User: The target is the bacterial medium/long-chain acyl-CoA thioesterase YigI: MNEARIRESFARQAFMGTIGASLGRIAPGAVDITLPVQGALLQQNGFVHAGATASIADSACGYAAMTLMPEGADVLSVEFKVNLLTPAVGTTLVARAQVIRSGRTISVCRATVFAVDAHGGEKPVLEMQGTMMTVPLP

The starting design is a 79-residue minibinder: GKPMTERQKSVAKRFIKSAEKDLGNKVLSLTKHGIFVLQNKDGKIVKFDIDSFFSLDGFSDDEILFFLLIYVTAHFALN

The two are predicted to dock like this:
Amino acid sequence: MNEARIRESFARQAFMGTIGASLGRIAPGAVDITLPVQGALLQQNGFVHAGATASIADSACGYAAMTLMPEGADVLSVEFKVNLLTPAVGTTLVARAQVIRSGRTISVCRATVFAVDAHGGEKPVLEMQGTMMTVPLP
Amino acid sequence: GKPMTERQKSVAKRFIKSAEKDLGNKVLSLTKHGIFVLQNKDGKIVKFDIDSFFSLDGFSDDEILFFLLIYVTAHFALN
């Protein structure tokens, strides 16, 4: 399942540290990333910037695929499509990613990002489908 | 391993042309089982099995060609 390697890889992502993201659930074919909303993440109208929401979705997809890859494999995003469903407003964002199909080299993943309000209500704000590639480590 | 299917041979032929013309790589070998060995301009080597790109249904030949080219490019960039 590669959980320790996923935690190590996430800790090395300086960008995730910069935006304040944390790993959540790690399970076979599924990874969550949480992101507390802070002023530095907001776009000009006070919504969470789409770059922030897309980045946690992308990393969640990559790590979800990595849970099903051989030990010692790494992952690269090849492409993804994002639909921004509604303005991202909340106290926390949660990206929930799942592997749709896992091939030997190519995996297809899906992630939904939810905005969580102060009362725990959740609203989907982004949907992503991503194509992930298995890369052997040098 | 299994010999390449006709579809795999067709994609392999297109991949060889693009890898040599567009990426400047040399295809050093391709076995009947689909094992590629390529060398870039710096002399670095990548080896892979084309079959591993056909394990999922639903991708077109063009998409698989795209994945093959990205794979080789990424491998040389990482190594």
């Amino acid at each position: 399942m590669n959980e320790a390697r996923i935690r190590e890889s996430f800790a090395r992502q300086a960008f995730m540290g910069t935006i304040g993201a944390s790993l959540g659930r790690i399970a076979p074919g599924a990874v969550d990333i949480t992101l507390p909303v802070q002023g530095a993440l907001l776009q000009q109208n006070g919504f969470v910037h789409a770059g922030a929401t897309a980045s946690i979705a992308d990393s969640a997809c990559g790590y979800a695929a990595m849970t099903l890859m051989p030990e010692g494999a790494d992952v690269l995003s090849v492409e993804f499509k994002v639909n921004l469903l509604t303005p991202a407003v909340g106290t926390t964002l949660v990206a929930r990613a799942q592997v749709i199909r896992s091939g030997r080299t190519i995996s297809v993943c899906r992630a939904t990002v939810f905005a969580v309000d102060a009362h725990g209500g959740e609203k989907p704000v982004l949907e992503m489908q991503g194509t992930m590639m298995t890369v052997p480590l040098p | 391993g299994k010999p390449m299917t006709e579809r795999q041979k067709s994609v392999a032929k297109r991949f060889i042309k693009s890898a040599e013309k567009d990426l400047g790589n040399k295809v050093l070998s391709l076995t009947k089982h689909g094992i590629f060995v390529l060398q870039n301009k710096d002399g670095k080597i990548v080896k892979f099995d084309i079959d591993s790109f056909f394990s999922l249904d639903g991708f077109s030949d063009d998409e698989i060609l795209f994945f093959l080219l990205i794979y080789v490019t990424a491998h040389f960039a990482l190594n």

How does it sit on the target?

Expert: A binder loop, including Asp51, Ser52, Phe53 and Ser55, lies along target Arg104 and Thr105, with the binder's Leu56 and Phe59 reaching the neighbouring strands. Its second helix sets Phe66, Phe67, Ile70 and Tyr71 against a largely nonpolar surface, and its end approaches target Val135 and Pro138. All structures and binding effects here are computed, not measured.

User: Which direction does binding move with binder serine 52 to aspartate?

Expert: Upward, in the prediction. Ser52 rests against target Arg104 and hydrogen-bonds to Thr105. Asp52 holds Thr105 through backbone hydrogen bonds and adds a salt bridge to Arg104, the likely source of the gain. This variant becomes the current lead.

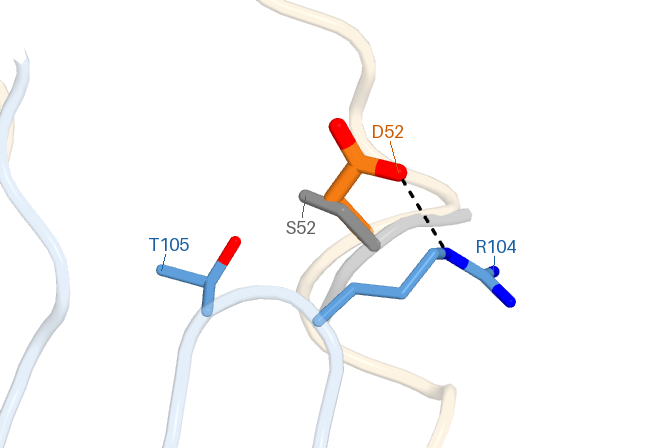
Serine 52 to aspartate, with the old side chain gray, the new one orange, and target Arg104 and Thr105 blue. Dashes in these pictures mark polar contacts in a single prediction; the text follows the consensus of the predictions, so the two can differ.

User: Does phenylalanine 67 to asparagine leave binding intact?

Expert: No, it severely impairs predicted binding. From the second helix, Phe67 nestles against target Val78, Ile106 and Thr131. A small polar amide probably cannot replace that ring, and the binder has no reliable placement.

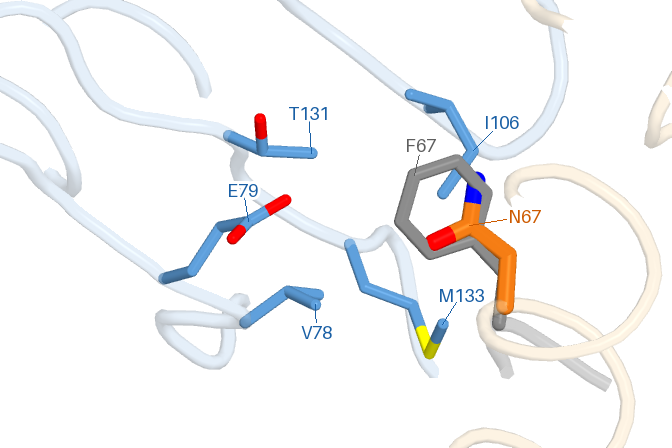
Phenylalanine 67 to asparagine, beside target Val78, Ile106 and Thr131.

User: Does aspartate 51 to glutamine bring stronger binding than the current lead's?

Expert: No, modelled binding weakens. In the loop, Asp51 makes a salt bridge and a backbone hydrogen bond with target Arg104. Neutral Gln51 finds no lasting contact, and binder Asp52 loses its backbone-to-backbone bond with target Thr105, suggesting that the charge also steadies the loop.

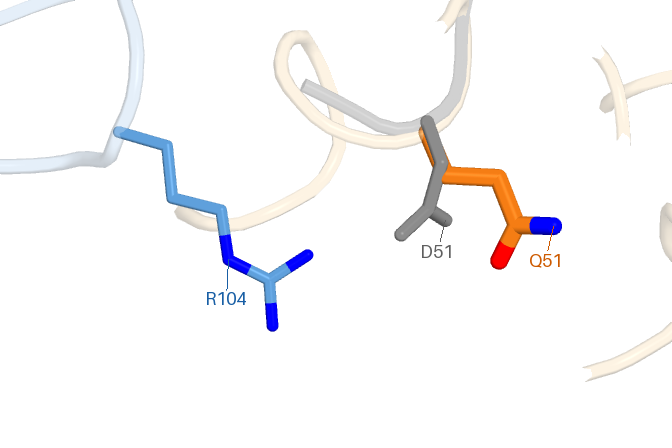
Aspartate 51 to glutamine, beside target Arg104.

User: Which way does aspartate 52 to glutamate move binding?

Expert: Downward, as computed. Glu52 keeps the salt bridge to target Arg104 and still hydrogen-bonds to Thr105, but the backbone bonds with Thr105 are gone. The extra methylene seems to disturb the loop's fit.

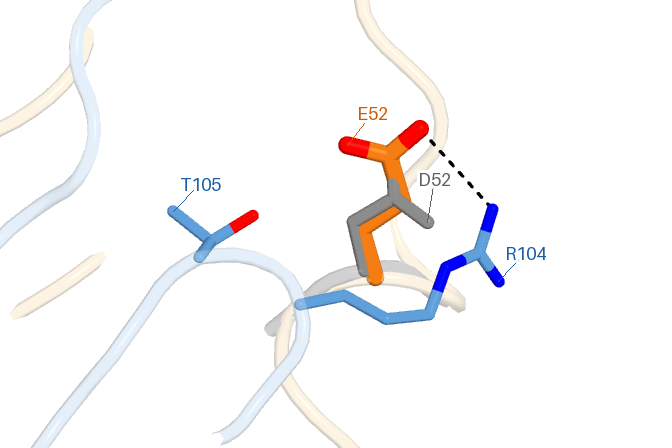
Aspartate 52 to glutamate, with target Arg104 and Thr105.

User: Is binding preserved with phenylalanine 67 to isoleucine?

Expert: No, it is predicted to fall sharply. Isoleucine is hydrophobic, yet without the ring against target Val78, Ile106 and Thr131, no dependable arrangement emerges. Nonpolar character alone appears insufficient.

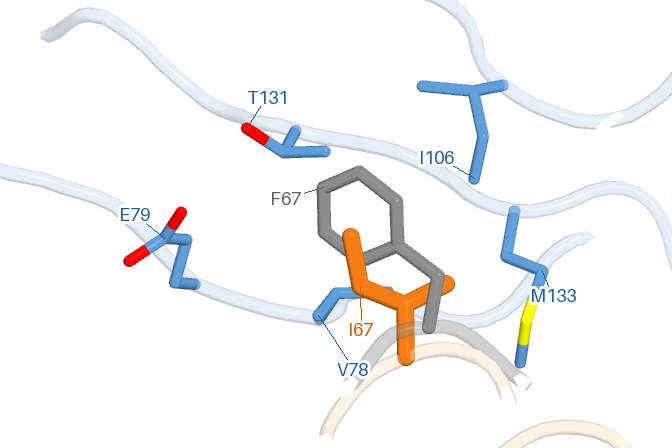
Phenylalanine 67 to isoleucine, near target Val78, Ile106 and Thr131.

User: Does phenylalanine 67 to leucine strengthen binding?

Expert: No, expected binding is far weaker. Leucine branches farther from the backbone than isoleucine, but it too leaves the binder's position uncertain. The target patch under Phe67 may need a broad, flat side chain.

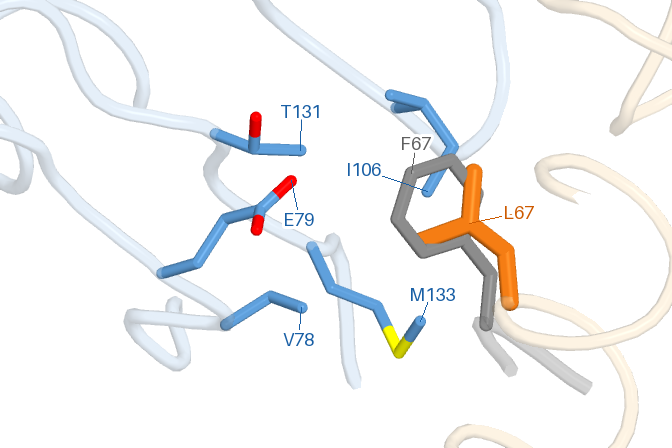
Phenylalanine 67 to leucine, near target Val78, Ile106 and Thr131.

User: Where does binding go with phenylalanine 53 to asparagine?

Expert: Steeply downward, by prediction. Phe53 leans on target Thr105, and with Asn53 the complex has no trustworthy arrangement. That contact hardly explains so large a loss; the ring may also support the binder loop's shape.

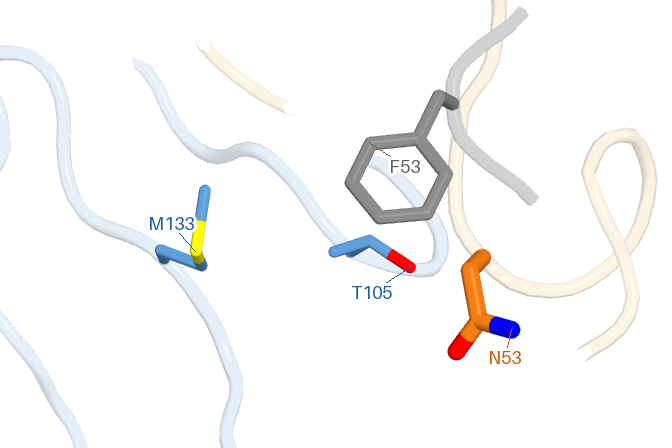
Phenylalanine 53 to asparagine, overlaid on the earlier design's pose, with target Thr105 and Met133.

User: Does phenylalanine 66 to arginine leave binding intact?

Expert: Yes, and it improves it in the model. Phe66 lies against target Val78, whereas Arg66 reaches from the helix to form a salt bridge with target Glu79. Binder Phe59 also picks up packing against target Val108. Charge pairing seems to suit this edge of the nonpolar patch, and Arg66 joins Asp52 in the current lead.

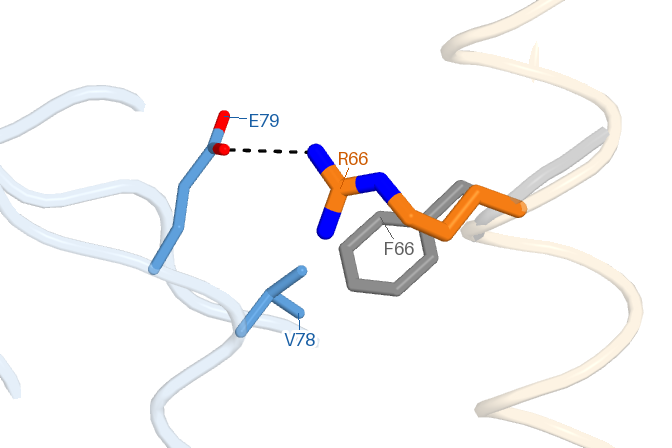
Phenylalanine 66 to arginine, with target Val78 and Glu79.

User: With Arg66 in place, does aspartate 52 to glutamate give stronger binding?

Expert: No, predicted binding weakens. Glu52 still touches target Arg104 and hydrogen-bonds to Thr105, but in this round it loses both the salt bridge and the backbone bonds. Binder Asp51 also loses its backbone bond to Arg104. Again, the shorter acid appears to fit better.

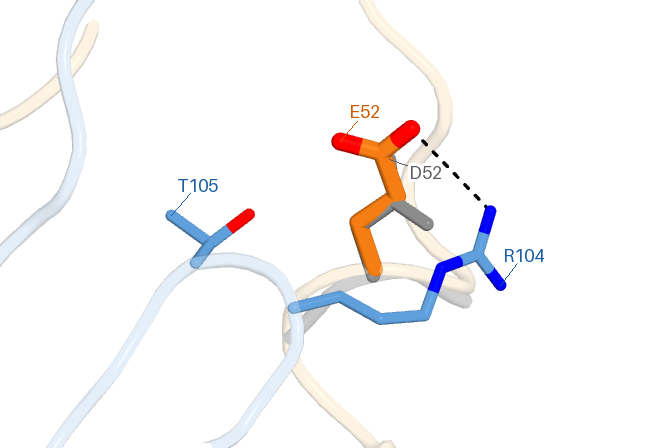
Aspartate 52 to glutamate, beside target Arg104 and Thr105.

User: Which direction does binding take with phenylalanine 53 to tyrosine?

Expert: Downward, as modelled. Tyr53 still rests on target Thr105, but binder Asp52 loses its backbone-to-backbone bond with that residue. Accommodating the hydroxyl may shift the loop.

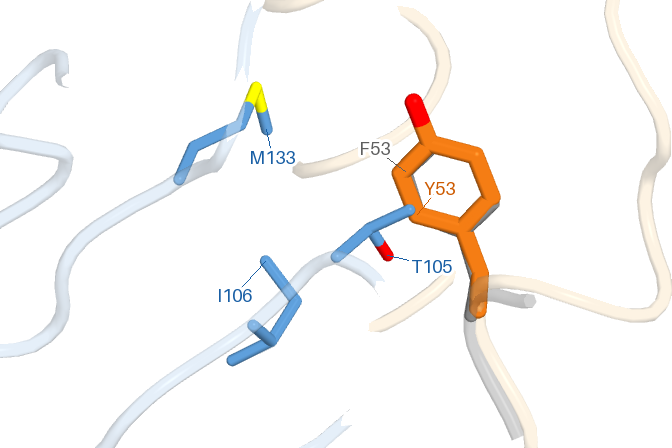
Phenylalanine 53 to tyrosine, with target Thr105, Ile106 and Met133.

User: Does binding hold with histidine 75 to tryptophan?

Expert: Yes, predicted binding is essentially untouched. His75, in the second helix, only grazes target Pro136. The larger Trp75 hydrogen-bonds to that proline's backbone and lies against target Pro138, but these contacts bring no clear benefit, so His75 stays.

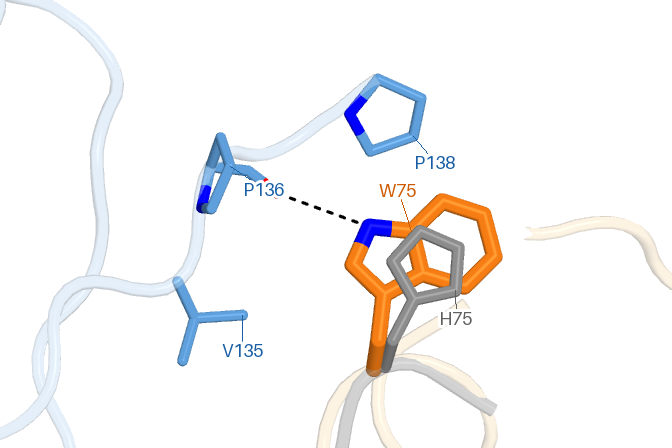
Histidine 75 to tryptophan, near target Val135, Pro136 and Pro138.

User: Does serine 55 to aspartate bring about stronger binding?

Expert: Yes, stronger binding is predicted. Like serine, Asp55 touches target Arg104 and hydrogen-bonds to its backbone, but it adds a salt bridge there and contact with target Gly103. Binder Leu56 also gains packing on target Ile106. Another short acid around the arginine plausibly accounts for the improvement, and Asp55 enters the current lead.

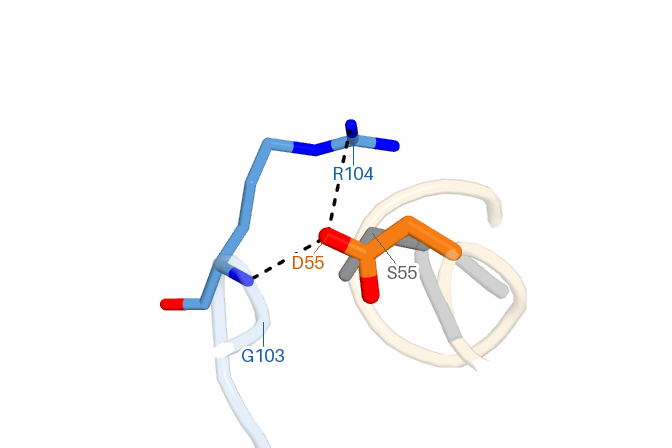
Serine 55 to aspartate, with target Gly103 and Arg104.

User: Which way does binding move with glycine 58 to isoleucine?

Expert: Nowhere; the prediction stays flat. Gly58, in the loop, has no persistent target contact. Ile58 merely brushes target Arg101 and Val108, while binder Leu56 loses its packing on target Ile106. The substitution is not kept.

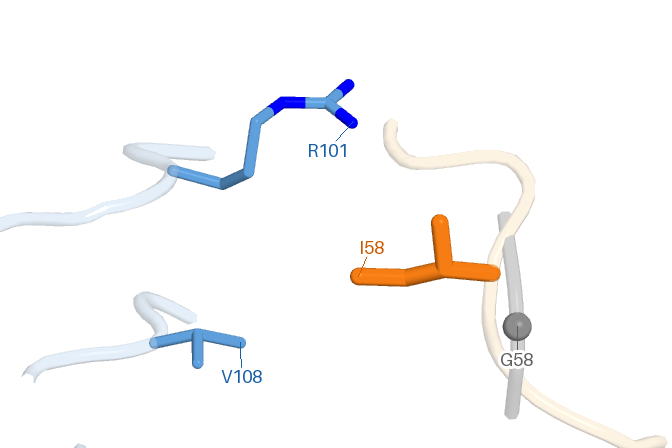
Glycine 58 to isoleucine, near target Arg101 and Val108.

User: Does isoleucine 70 to methionine leave binding intact?

Expert: Yes, computed binding is about the same. Ile70 sits against target Met133, while Met70 meets target Val78 instead. One nonpolar contact apparently compensates for the other, and the current lead keeps Ile70.

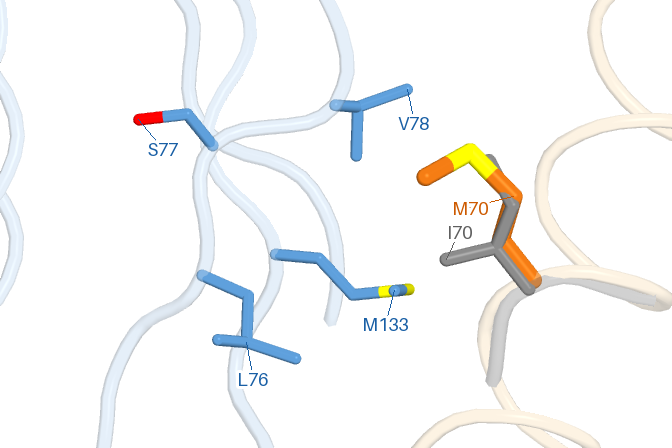
Isoleucine 70 to methionine, with target Val78 and Met133.

User: Does aspartate 55 to glutamate improve on the current lead?

Expert: No, modelled binding weakens. Glu55 keeps the packing and the bond to target Arg104's backbone, but loses the salt bridge. Binder Asp51 and Asp52 lose backbone bonds to target Arg104 and Thr105 respectively, and binder Leu56 leaves target Gly103. Although binder Phe53 gains contact with target Ile106, the longer acid seems to unsettle the loop.

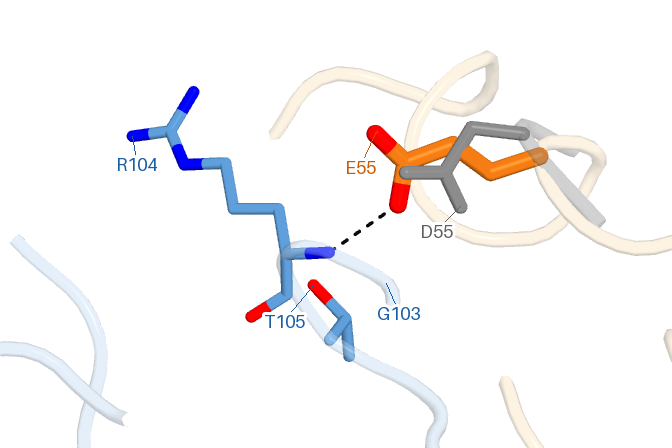
Aspartate 55 to glutamate, with target Gly103, Arg104 and Thr105.

User: Where does binding go with binder leucine 78 to valine?

Expert: It stays level in the prediction. Leu78, at the helix's end, touches target Val135, and the smaller valine touches target Pro138 instead. The exchange looks even, and Leu78 remains.

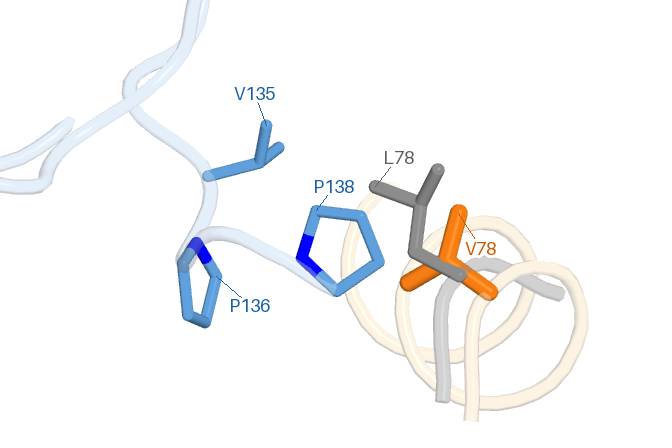
Leucine 78 to valine, near target Val135, Pro136 and Pro138.

User: Is binding preserved with leucine 78 to isoleucine?

Expert: Yes, expected binding hardly changes. Ile78 only skims target Val135, suggesting that leucine's closer packing there contributes little. The current lead is unchanged.

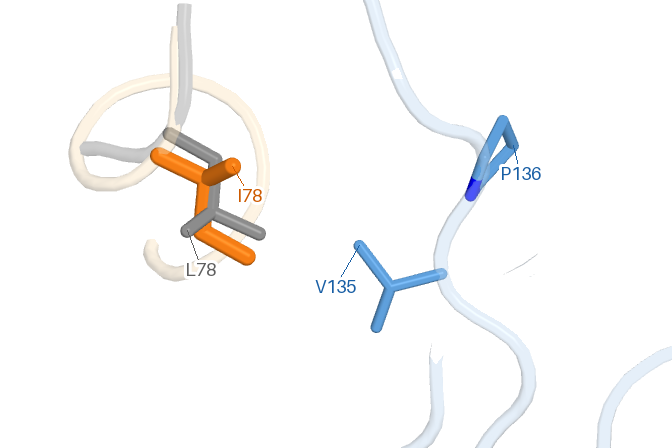
Leucine 78 to isoleucine, near target Val135 and Pro136.

User: Does phenylalanine 67 to valine produce stronger binding?

Expert: No, predicted binding weakens. Val67 keeps contact with target Ile106 and reaches Met133, but gives up target Val78 and Thr131. Binder Phe59 now touches Thr131, while binder Leu78 leaves target Val135. Phe59 may partly compensate, though the contacts do not establish why valine costs less than leucine or isoleucine.

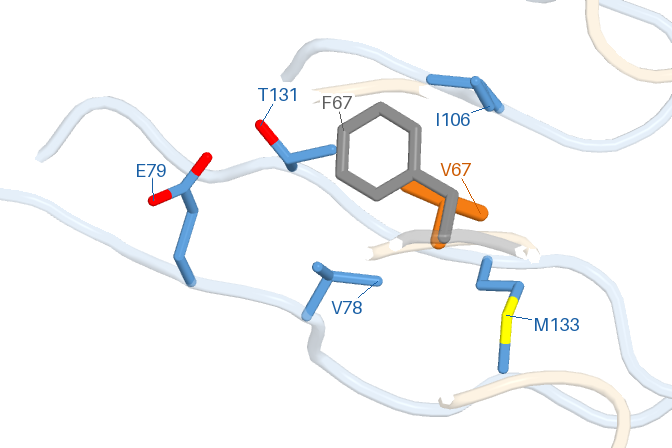
Phenylalanine 67 to valine, with target Val78, Ile106, Thr131 and Met133.

User: Which design is best overall?

Expert: The one combining serine 52 to aspartate, serine 55 to aspartate and phenylalanine 66 to arginine: GKPMTERQKSVAKRFIKSAEKDLGNKVLSLTKHGIFVLQNKDGKIVKFDIDDFFDLDGFSDDEILRFLLIYVTAHFALN

Its predicted binding is far better than the starting design's, and its interface is modelled with confidence.

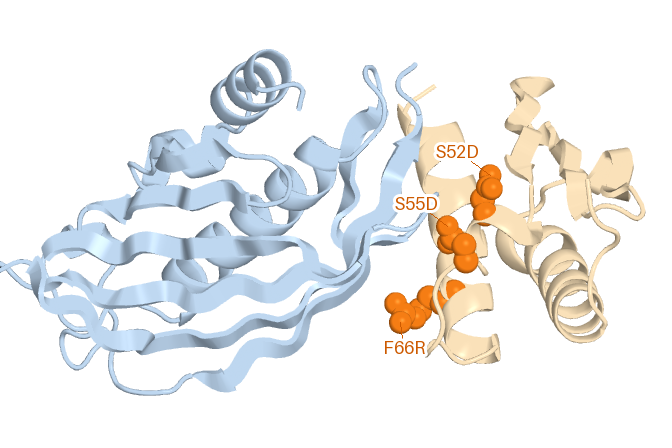
The final complex, with the target pale blue, the binder pale orange and the substituted side chains as orange spheres.

User: What does this target want from a binder?

Expert: The predictions favor aspartates at binder positions 51, 52 and 55, gathered around target Arg104 with backbone hydrogen bonds to it and Thr105. They favor phenylalanine at 53 against target Thr105, phenylalanine at 67 across target Val78, Ile106 and Thr131, and arginine at 66 opposite target Glu79. Binder Leu56, Phe59 and Tyr71 supply further packing, though no round tests them.

They argue against lengthening the acids at 52 or 55, neutralizing 51, or replacing either of those phenylalanines: even tyrosine at 53 and nonpolar branched side chains at 67 fall short. Positions 58, 70, 75 and 78 tolerate the substitutions tried, with no predicted gain.